Substitutions in an antibody Fv against UniProt F1RD40

The target is the protein with UniProt accession F1RD40, possibly a single domain of it.

Target sequence: FNISVQSGYEAISQELCVVTCLKDLTSVVDIKTSSRPAMIGSLTDGSTETFWESGDEDKNKTKSITISCVKGINASYVSVHVDNSRDIGNKVTSMIFLCGKAVEDLCRIKQIDLDSRHMGWVTSELPGGDHHVIKIELKGPENTLRVRQVKVLGWKEGESIKIAGQISASVAQQKNCEA

Starting Fv, numbered sequentially along each chain: VH: QVQLVQSGAEVKKPGASVKVSCKASGYTFTDYDINWVRQATGQGLEWMGWMNPYSGDTYYAQKFQGRVTMTRNTSISTAYMELSSLRSEDTAVYYCAREGWDYNHFDYWGQGTTVTVSS VL: QSVLTQPPSVSAAPGQKVTISCSGSSSNIGDNYVSWYQQLPGTAPKLLIYDNNKRPSGIPDRFSGSKSGTSATLGITGLQTGDEADYYCGTWDSSLSAGYVFGGGTKLTVL

Backbone model:
Amino acid sequence: FNISVQSGYEAISQELCVVTCLKDLTSVVDIKTSSRPAMIGSLTDGSTETFWESGDEDKNKTKSITISCVKGINASYVSVHVDNSRDIGNKVTSMIFLCGKAVEDLCRIKQIDLDSRHMGWVTSELPGGDHHVIKIELKGPENTLRVRQVKVLGWKEGESIKIAGQISASVAQQKNCEA
Amino acid sequence: QVQLVQSGAEVKKPGASVKVSCKASGYTFTDYDINWVRQATGQGLEWMGWMNPYSGDTYYAQKFQGRVTMTRNTSISTAYMELSSLRSEDTAVYYCAREGWDYNHFDYWGQGTTVTVSS
Amino acid sequence: QSVLTQPPSVSAAPGQKVTISCSGSSSNIGDNYVSWYQQLPGTAPKLLIYDNNKRPSGIPDRFSGSKSGTSATLGITGLQTGDEADYYCGTWDSSLSAGYVFGGGTKLTVL
Repeated sequence: FNISVQSGYEAISQELCVVTCLKDLTSVVDIKTSSRPAMIGSLTDGSTETFWESGDEDKNKTKSITISCVKGINASYVSVHVDNSRDIGNKVTSMIFLCGKAVEDLCRIKQIDLDSRHMGWVTSELPGGDHHVIKIELKGPENTLRVRQVKVLGWKEGESIKIAGQISASVAQQKNCEA
Repeated sequence: QVQLVQSGAEVKKPGASVKVSCKASGYTFTDYDINWVRQATGQGLEWMGWMNPYSGDTYYAQKFQGRVTMTRNTSISTAYMELSSLRSEDTAVYYCAREGWDYNHFDYWGQGTTVTVSS
Repeated sequence: QSVLTQPPSVSAAPGQKVTISCSGSSSNIGDNYVSWYQQLPGTAPKLLIYDNNKRPSGIPDRFSGSKSGTSATLGITGLQTGDEADYYCGTWDSSLSAGYVFGGGTKLTVL
């Protein structure tokens, strides 16, 4: 079996294997919040019982989480966990996802709006290409808001090709599922 | 390439007002907040407030509330700080500074404008 | 008096290392990002360190920042005579009159 590299729905079993190698990269990216950096650990501790809460340092300014990837780290998805049912005074009702090579060159990817009782993960697929910075702008009706977890899924350069060593032609789904 | 160029030195009498300008170039003016910081001769830095050039929103340090006004003209990429009811202790160098994209640090500063208040 | 406490002066010989401390509280250094600024004689301040420990482009790696609890530290290694300047820490203070605060400044003398 087969085949040529990367060509639509006739994509190769080798590329499917590459896609299934997505990893949780959260521990190897740099995460910055717009305020209260002392609480950043609550975003990455694997618990939805802890939270980062925005501080008055960013009072009237846009509240945000910024993720920076070093060379060789390729983020494919970013996920944010919020719980508006518990965080009734700190709700997040809108997220805007941006990415680019640098903080001054960010392009808007999408906006996801959440109802006032949303509980769970909000996930954005990131466009392919050479981006090093992901920013999530957060909006809510109150002066402060809470986020309970962030995860980054992707791949490290040099790790996506650890099978067979050859590409075989076949029809295969390019996308990956979370680990 | 980012540059903040301020207006020239001012000499004022007590009770007057001064308006200092800060012209930005080399970046999109409305994307970054402008802060104003002053420094009396031989003294440290004193933050006066910030202004968001996109919205015009301001936040003033308590000490200057009621005497300071921070504004902008986006068509010429220029920020302004006006301080009224001047006193001799307002004699200082006044700086504009651009706040970094992720807030709460000042990555580019103007050259400073000396304001002297004397009888 | 400054909300953030820095030593008024420090000195060391060329080639040596110096540290400059900045002491605050939970409402400023404890909760918020710390920056450091260099002011050479007769010039505007210049950003040296932001986000506690990051260097802007063009700042050599002999300048470093760190934060522990309610204190921040600027480290300078390989001292040069051109490092003779005033150094200020800065951060947001979330107390009653919330706003940005600077330390009182530290004059570094190189021998």

Nothing here was measured: all structures and effects on binding come from a structure prediction model.

1. The first variant combines VH Y103F and H105Y. In the starting design, the initial reference, VH Tyr103 rests against target Ser34 and Lys61 and hydrogen-bonds to the target Thr62 backbone; VH His105 has no stable contact. Predicted affinity is lower, and the reference stands. VH Phe103 keeps the packing but lacks the hydroxyl for that bond, a plausible cause, although VH Tyr105, now grazing target Lys32, may contribute.

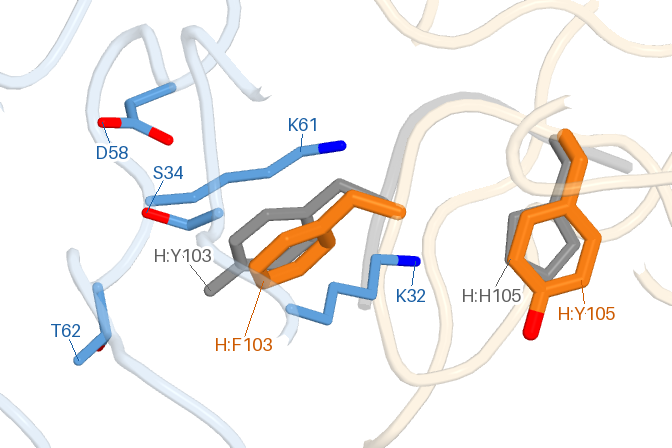
VH Y103F and H105Y, with old side chains gray, new ones orange, and target Lys32, Ser34, Lys61 and Thr62 blue. These views use one predicted model apiece and draw its polar contacts as dashes; the text follows the consensus of the predictions, so the two can differ.

2. VH D102G and N104D accompany VH H105Y. VH Asp102 holds target Lys32 through a salt bridge, packing and a backbone hydrogen bond, while VH Asn104 hydrogen-bonds to target Glu57. The variant is predicted to bind much more weakly and is dropped. The model cannot place it reliably. Removing an acid beside a lysine and adding one beside a glutamate could each be responsible.

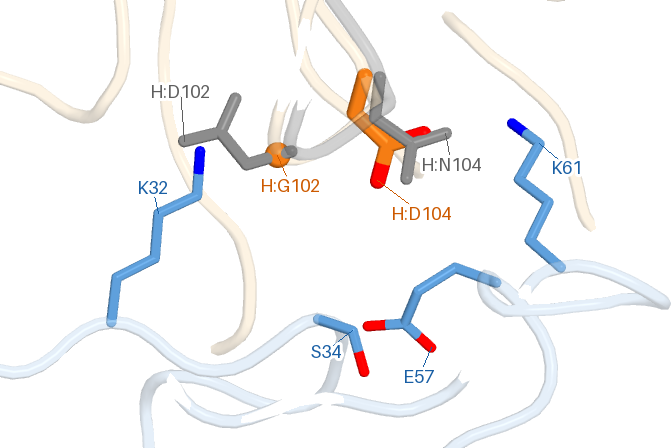
VH N104D and D102G with target Lys32, Ser34, Glu57 and Lys61.

3. VL G99H is paired with VH H105Y; neither original residue consistently touches the target. A far weaker binder is expected, so the reference stays. No dependable pose emerges, and the contacts offer no explanation. CDR-L3 may need glycine's small size or flexibility here.

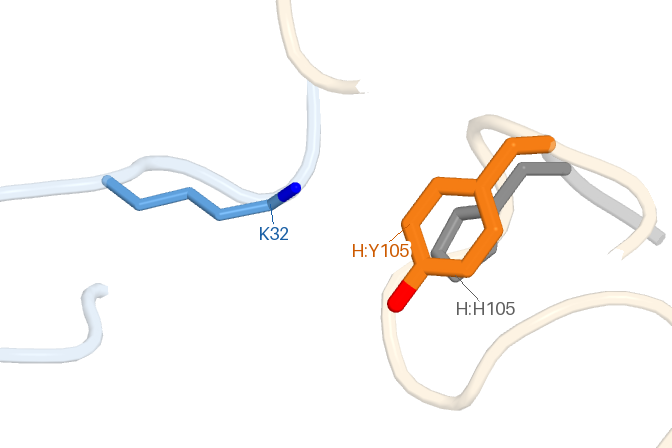
VH H105Y with target Lys32.

4. This variant carries VH D31E, VH H105Y and VL S94N. Of the old residues, only VL Ser94 engages the target, hydrogen-bonding to its Asp56. Predicted affinity falls sharply, and the variant is discarded. Its binding geometry is uncertain. Asparagine may fit poorly where the short hydroxyl sat, but that substitution is not isolated.

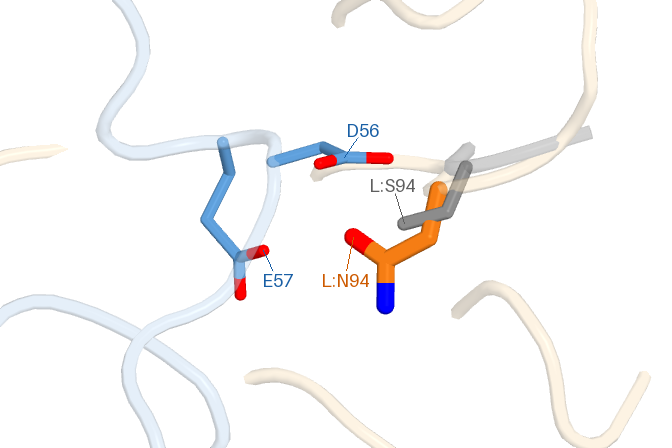
VL S94N with target Asp56 and Glu57.

5. VH D57Y, VH H105Y and VL A98T come together. VL Ala98 grazes target Asp56, and the two VH residues have no lasting contacts. The variant is predicted to bind slightly more tightly and becomes the reference. VH Tyr57 brushes target Asn60, VL Thr98 still grazes target Asp56, and VH Tyr105 stays clear. VH Asn104 gains a hydrogen bond to target Lys59, while VH Asp102 loses its backbone bond to target Lys32. This trade does not clearly explain the gain.

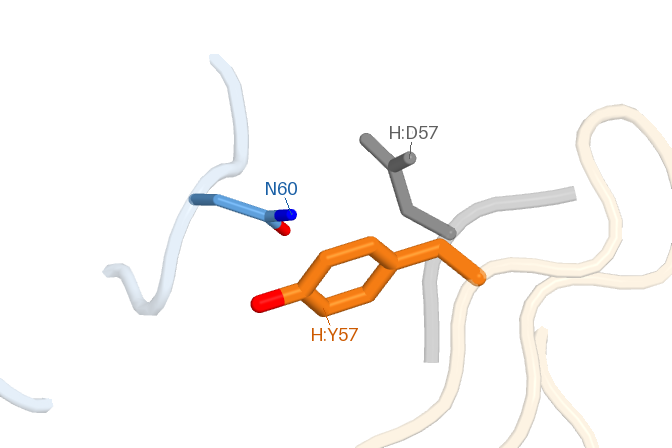
VH D57Y with target Asn60.

6. VH Y57D and VL T98A revert the residues skimming target Asn60 and Asp56, while VL L96Y replaces a noncontacting leucine. Predicted affinity is slightly lower, leaving variant 5 as the reference. VH Asp57 and VL Tyr96 make no steady contact, and VL Ala98 still skims target Asp56. Losing the touch on target Asn60 might matter, though the evidence is thin.

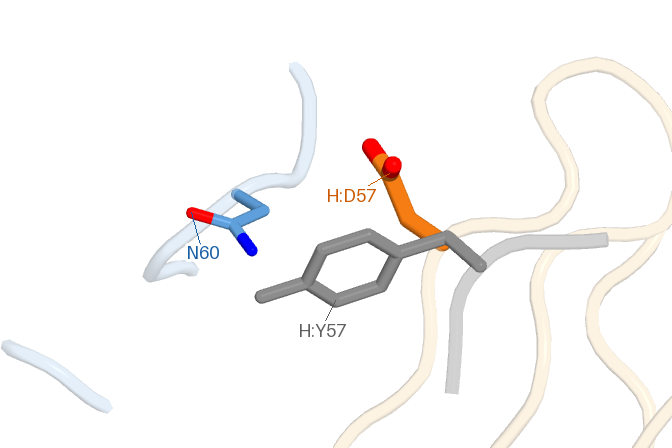
VH Y57D with target Asn60.

7. VH Y103Q joins VL G30V, N32Q and Y33V. VH Tyr103 contacts target Lys61 and Thr62, VL Gly30 grazes target Ala38, and VL Asn32 lies against target Glu57. VL Tyr33 packs against target Lys32 and Pro37 and hydrogen-bonds with target Thr33 and Glu57. This is expected to be a much weaker binder and is not kept. No reliable pose results. Losing both tyrosines probably removes too much packing and hydrogen bonding, though the four effects cannot be separated.

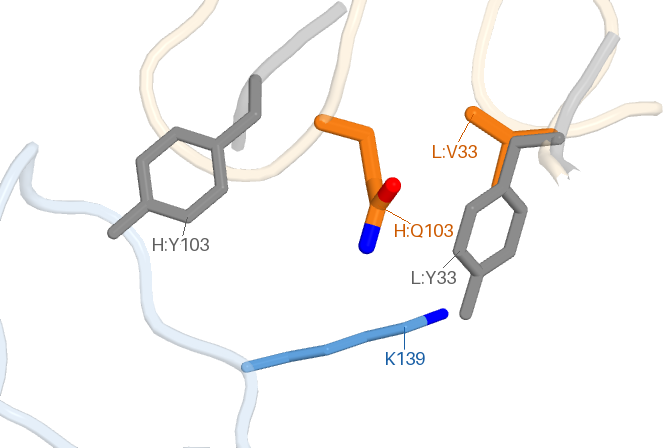
VL Y33V and VH Y103Q with target Lys139, the old binder superimposed on the new pose.

8. The substitutions are VH N52S, VH Y57D and VL T98G. VH Asn52 has no regular partner; VH Tyr57 and VL Thr98 lightly touch target Asn60 and Asp56. Predicted affinity is essentially unchanged, and the reference holds. VH Asp57 now hydrogen-bonds to target Asn60, and VL Trp92 to target Asp56, which VL Gly98 still grazes. Such bonds may only repay the cost of displacing water.

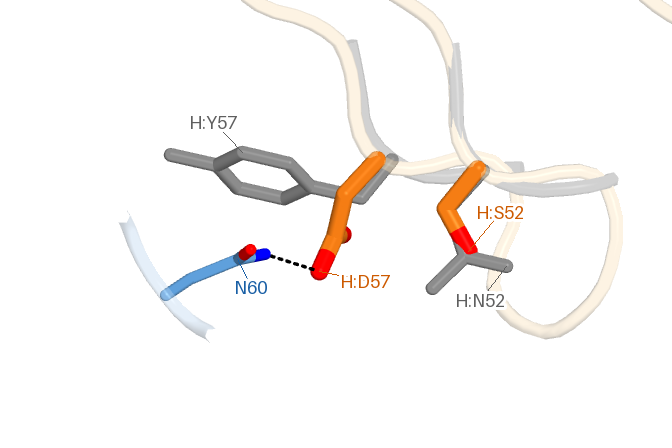
VH Y57D and N52S with target Asn60.

9. VH Y105A and Y108I replace CDR-H3 tyrosines with no steady target contact, while VH Y57D and VL T98A revert the residues brushing target Asn60 and Asp56. Tighter binding is predicted, making this the reference; it differs from the start only by VH H105A and Y108I. The substituted positions gain no contacts. However, VH Asn104 now hydrogen-bonds to target Lys61, which loses its salt bridge with VH Asp33. VH Asp102 regains its backbone bond to target Lys32, and exchanges its packing and salt bridge there for a bridge to target Lys135. Smaller side chains may let the loop settle differently.

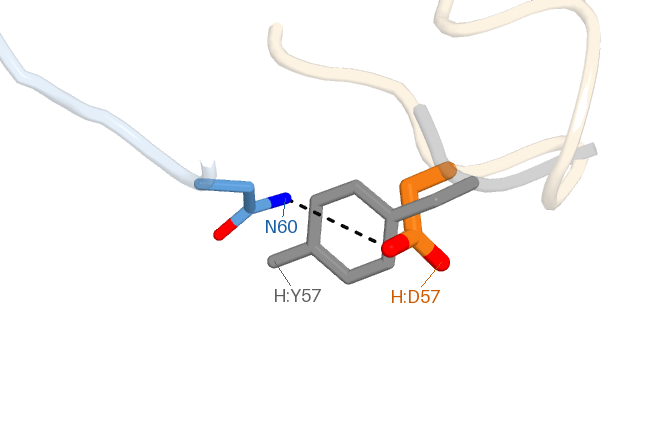
VH Y57D with target Asn60.

10. VH N104Q comes with VH A105Y and I108Y, which restore tyrosines at noncontacting positions. VH Asn104 hydrogen-bonds to target Lys61 and to both the side chain and backbone of target Glu57. Predicted affinity is far lower, so variant 9 remains the reference. The complex cannot be modelled with confidence. Glutamine's extra methylene may push the amide out of register, on top of any cost from the tyrosines.

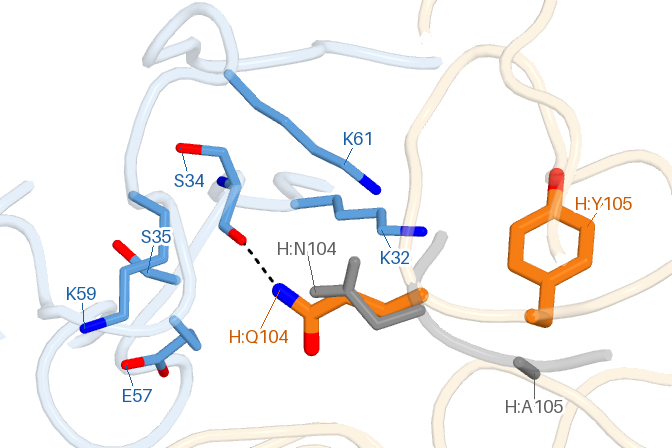
VH N104Q and A105Y with target Lys32, Glu57, Lys59 and Lys61.

11. VH Y59W is combined with VH A105Y and I108Y, all at positions without persistent target contact. The variant is predicted to bind more weakly and is set aside. The new rings find no partners. Target Lys61 recovers its bridge to VH Asp33 but loses its bond to VH Asn104, and VL Tyr33 no longer packs against target Glu57. An indirect effect on loop shape seems likely.

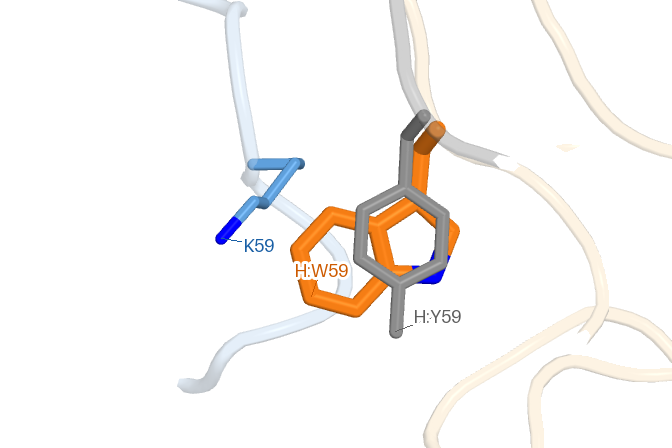
VH Y59W with target Lys59.

12. VH A105F and I108Y alter just those two noncontacting positions. A weaker binder is expected, and the reference is retained. VH Phe105 grazes target Lys32. VH Asp33 and Asp102 gain contacts, but the VH Asn104 bond to target Lys61 and the VL Tyr33 packing against target Glu57 disappear again. Aromatic bulk at one or both positions probably disturbs the seating of CDR-H3.

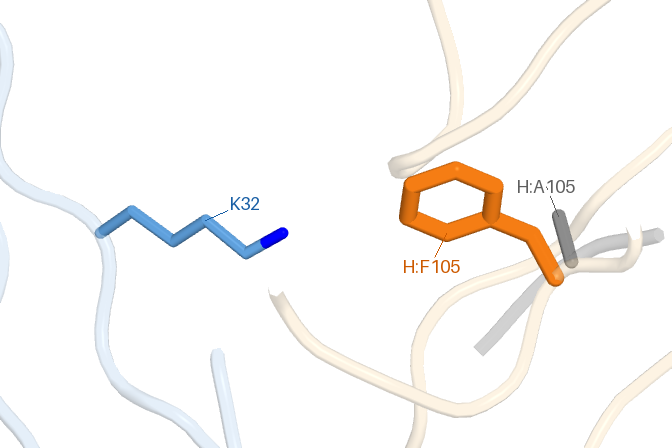
VH A105F with target Lys32.

13. VH G100R, replacing a glycine that skims target Lys61, accompanies VH A105Y and I108Y. Predicted affinity drops steeply, and nothing is carried forward. VH Arg100 packs against target Val103 and makes a backbone hydrogen bond to target Lys61. Despite other new bonds, VH Trp101 leaves target Glu104, and VH Asp102 and Asn104 lose their hydrogen bonds to target Lys32 and Lys61. A bulky cation may suit this lysine-rich patch poorly, compounding the effect of the tyrosines.

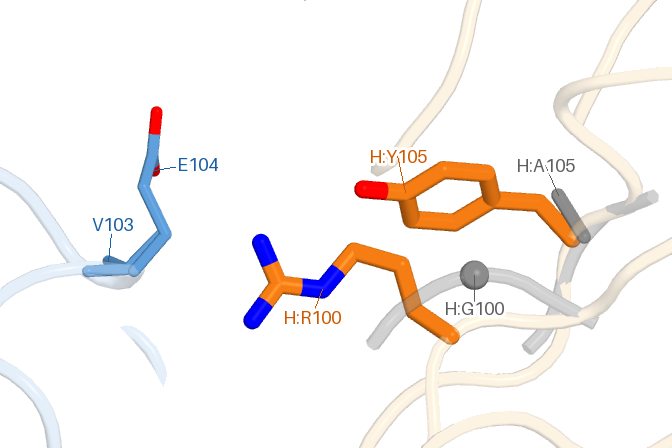
VH G100R and A105Y with target Val103 and Glu104.

14. VH W101L is made with VL N32K and Y100V. VH Trp101 lies against target Val103 and Glu104, VL Asn32 against target Glu57, and VL Tyr100 has no stable contact. The variant is expected to be a stronger binder and becomes the reference. VL Lys32 forms salt bridges with target Asp56 and Glu57, although it sits near the like-charged target Arg36. VH Leu101 preserves the packing, and VL Val100 stays clear. VH Tyr59, VH Asp102 and VL Asp31 gain contacts with target Lys59, Thr66 and Arg36, respectively, while VH Glu99 loses a bridge to target Lys59 and VH Asn104 loses contacts with target Glu57. The new charge pairing plausibly helps, but no substitution is tested alone.

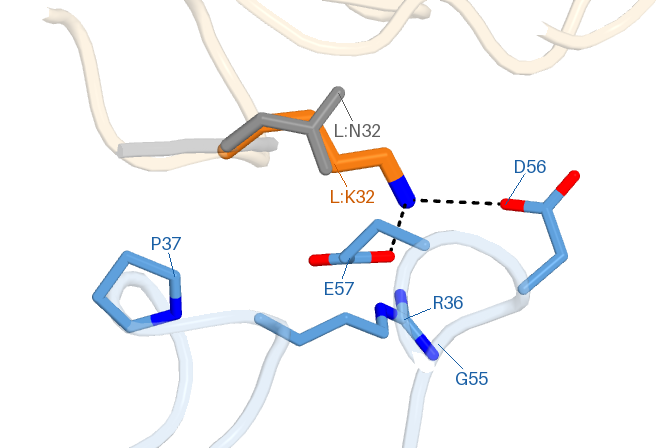
VL N32K with target Arg36, Asp56 and Glu57.

15. VL S35H replaces a serine with no consistent target contact. Predicted affinity is about the same, and the reference is kept. The histidine likewise finds no partner, which may explain the neutral result. Elsewhere, gains and losses appear to balance: VH Asp33 and Glu99 bridge to target Lys59, while VH Tyr59, Leu101 and Asp102 give up contacts.

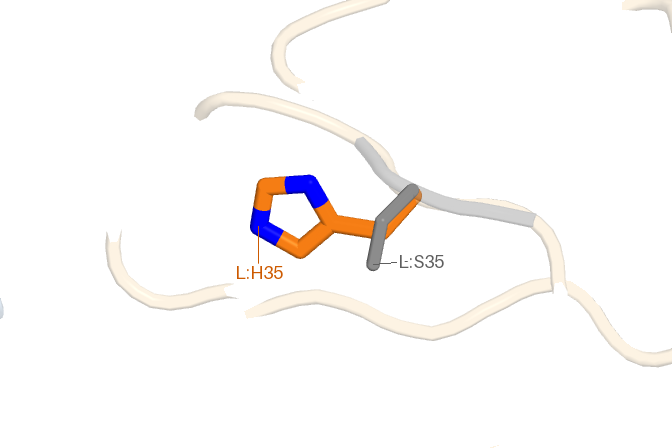
VL S35H, with no target residue near enough to draw.

The best design is variant 14, predicted to bind far more tightly than the start, with a confidently modelled interface. It carries VH W101L, H105A and Y108I, and VL N32K and Y100V.

Final Fv: VH: QVQLVQSGAEVKKPGASVKVSCKASGYTFTDYDINWVRQATGQGLEWMGWMNPYSGDTYYAQKFQGRVTMTRNTSISTAYMELSSLRSEDTAVYYCAREGLDYNAFDIWGQGTTVTVSS VL: QSVLTQPPSVSAAPGQKVTISCSGSSSNIGDKYVSWYQQLPGTAPKLLIYDNNKRPSGIPDRFSGSKSGTSATLGITGLQTGDEADYYCGTWDSSLSAGVVFGGGTKLTVL

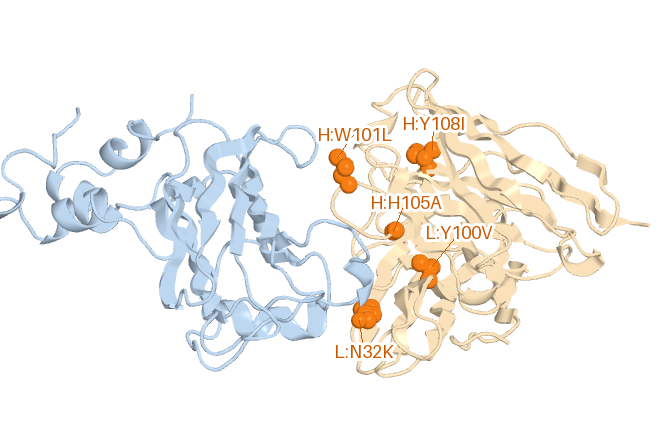
The final complex, with the target pale blue, the binder pale orange and side chains that differ from the start as orange spheres.

The predictions favor a binder that matches this target's charges patch by patch. Acids at VH 99 and 102 meet target Lys61 and Lys135, and acids at VL 31 and 51 meet target Arg36 and Lys32. VL Lys54 pairs with target Asp30. The target's acidic Asp56 and Glu57 take VL Lys32, supported by VL Trp92 and by the short hydroxyl of VL Ser94.

Packing comes from VH Trp50 over target Lys59 to Lys61, VL Tyr33 against target Pro37, and a hydrophobic residue at VH 101, where leucine suffices. In CDR-H3, the predictions favor keeping VH Gly100, Asp102, Tyr103 and Asn104, with alanine at VH 105 and isoleucine at VH 108. They disfavor aromatic rings at that pair together, even though neither position steadily contacts the target. Judging only from combined substitutions, they also disfavor enlarging VH Gly100, VL Gly99 or VL Ser94, lengthening or acidifying VH Asn104, and removing VH Tyr103 or VL Tyr33.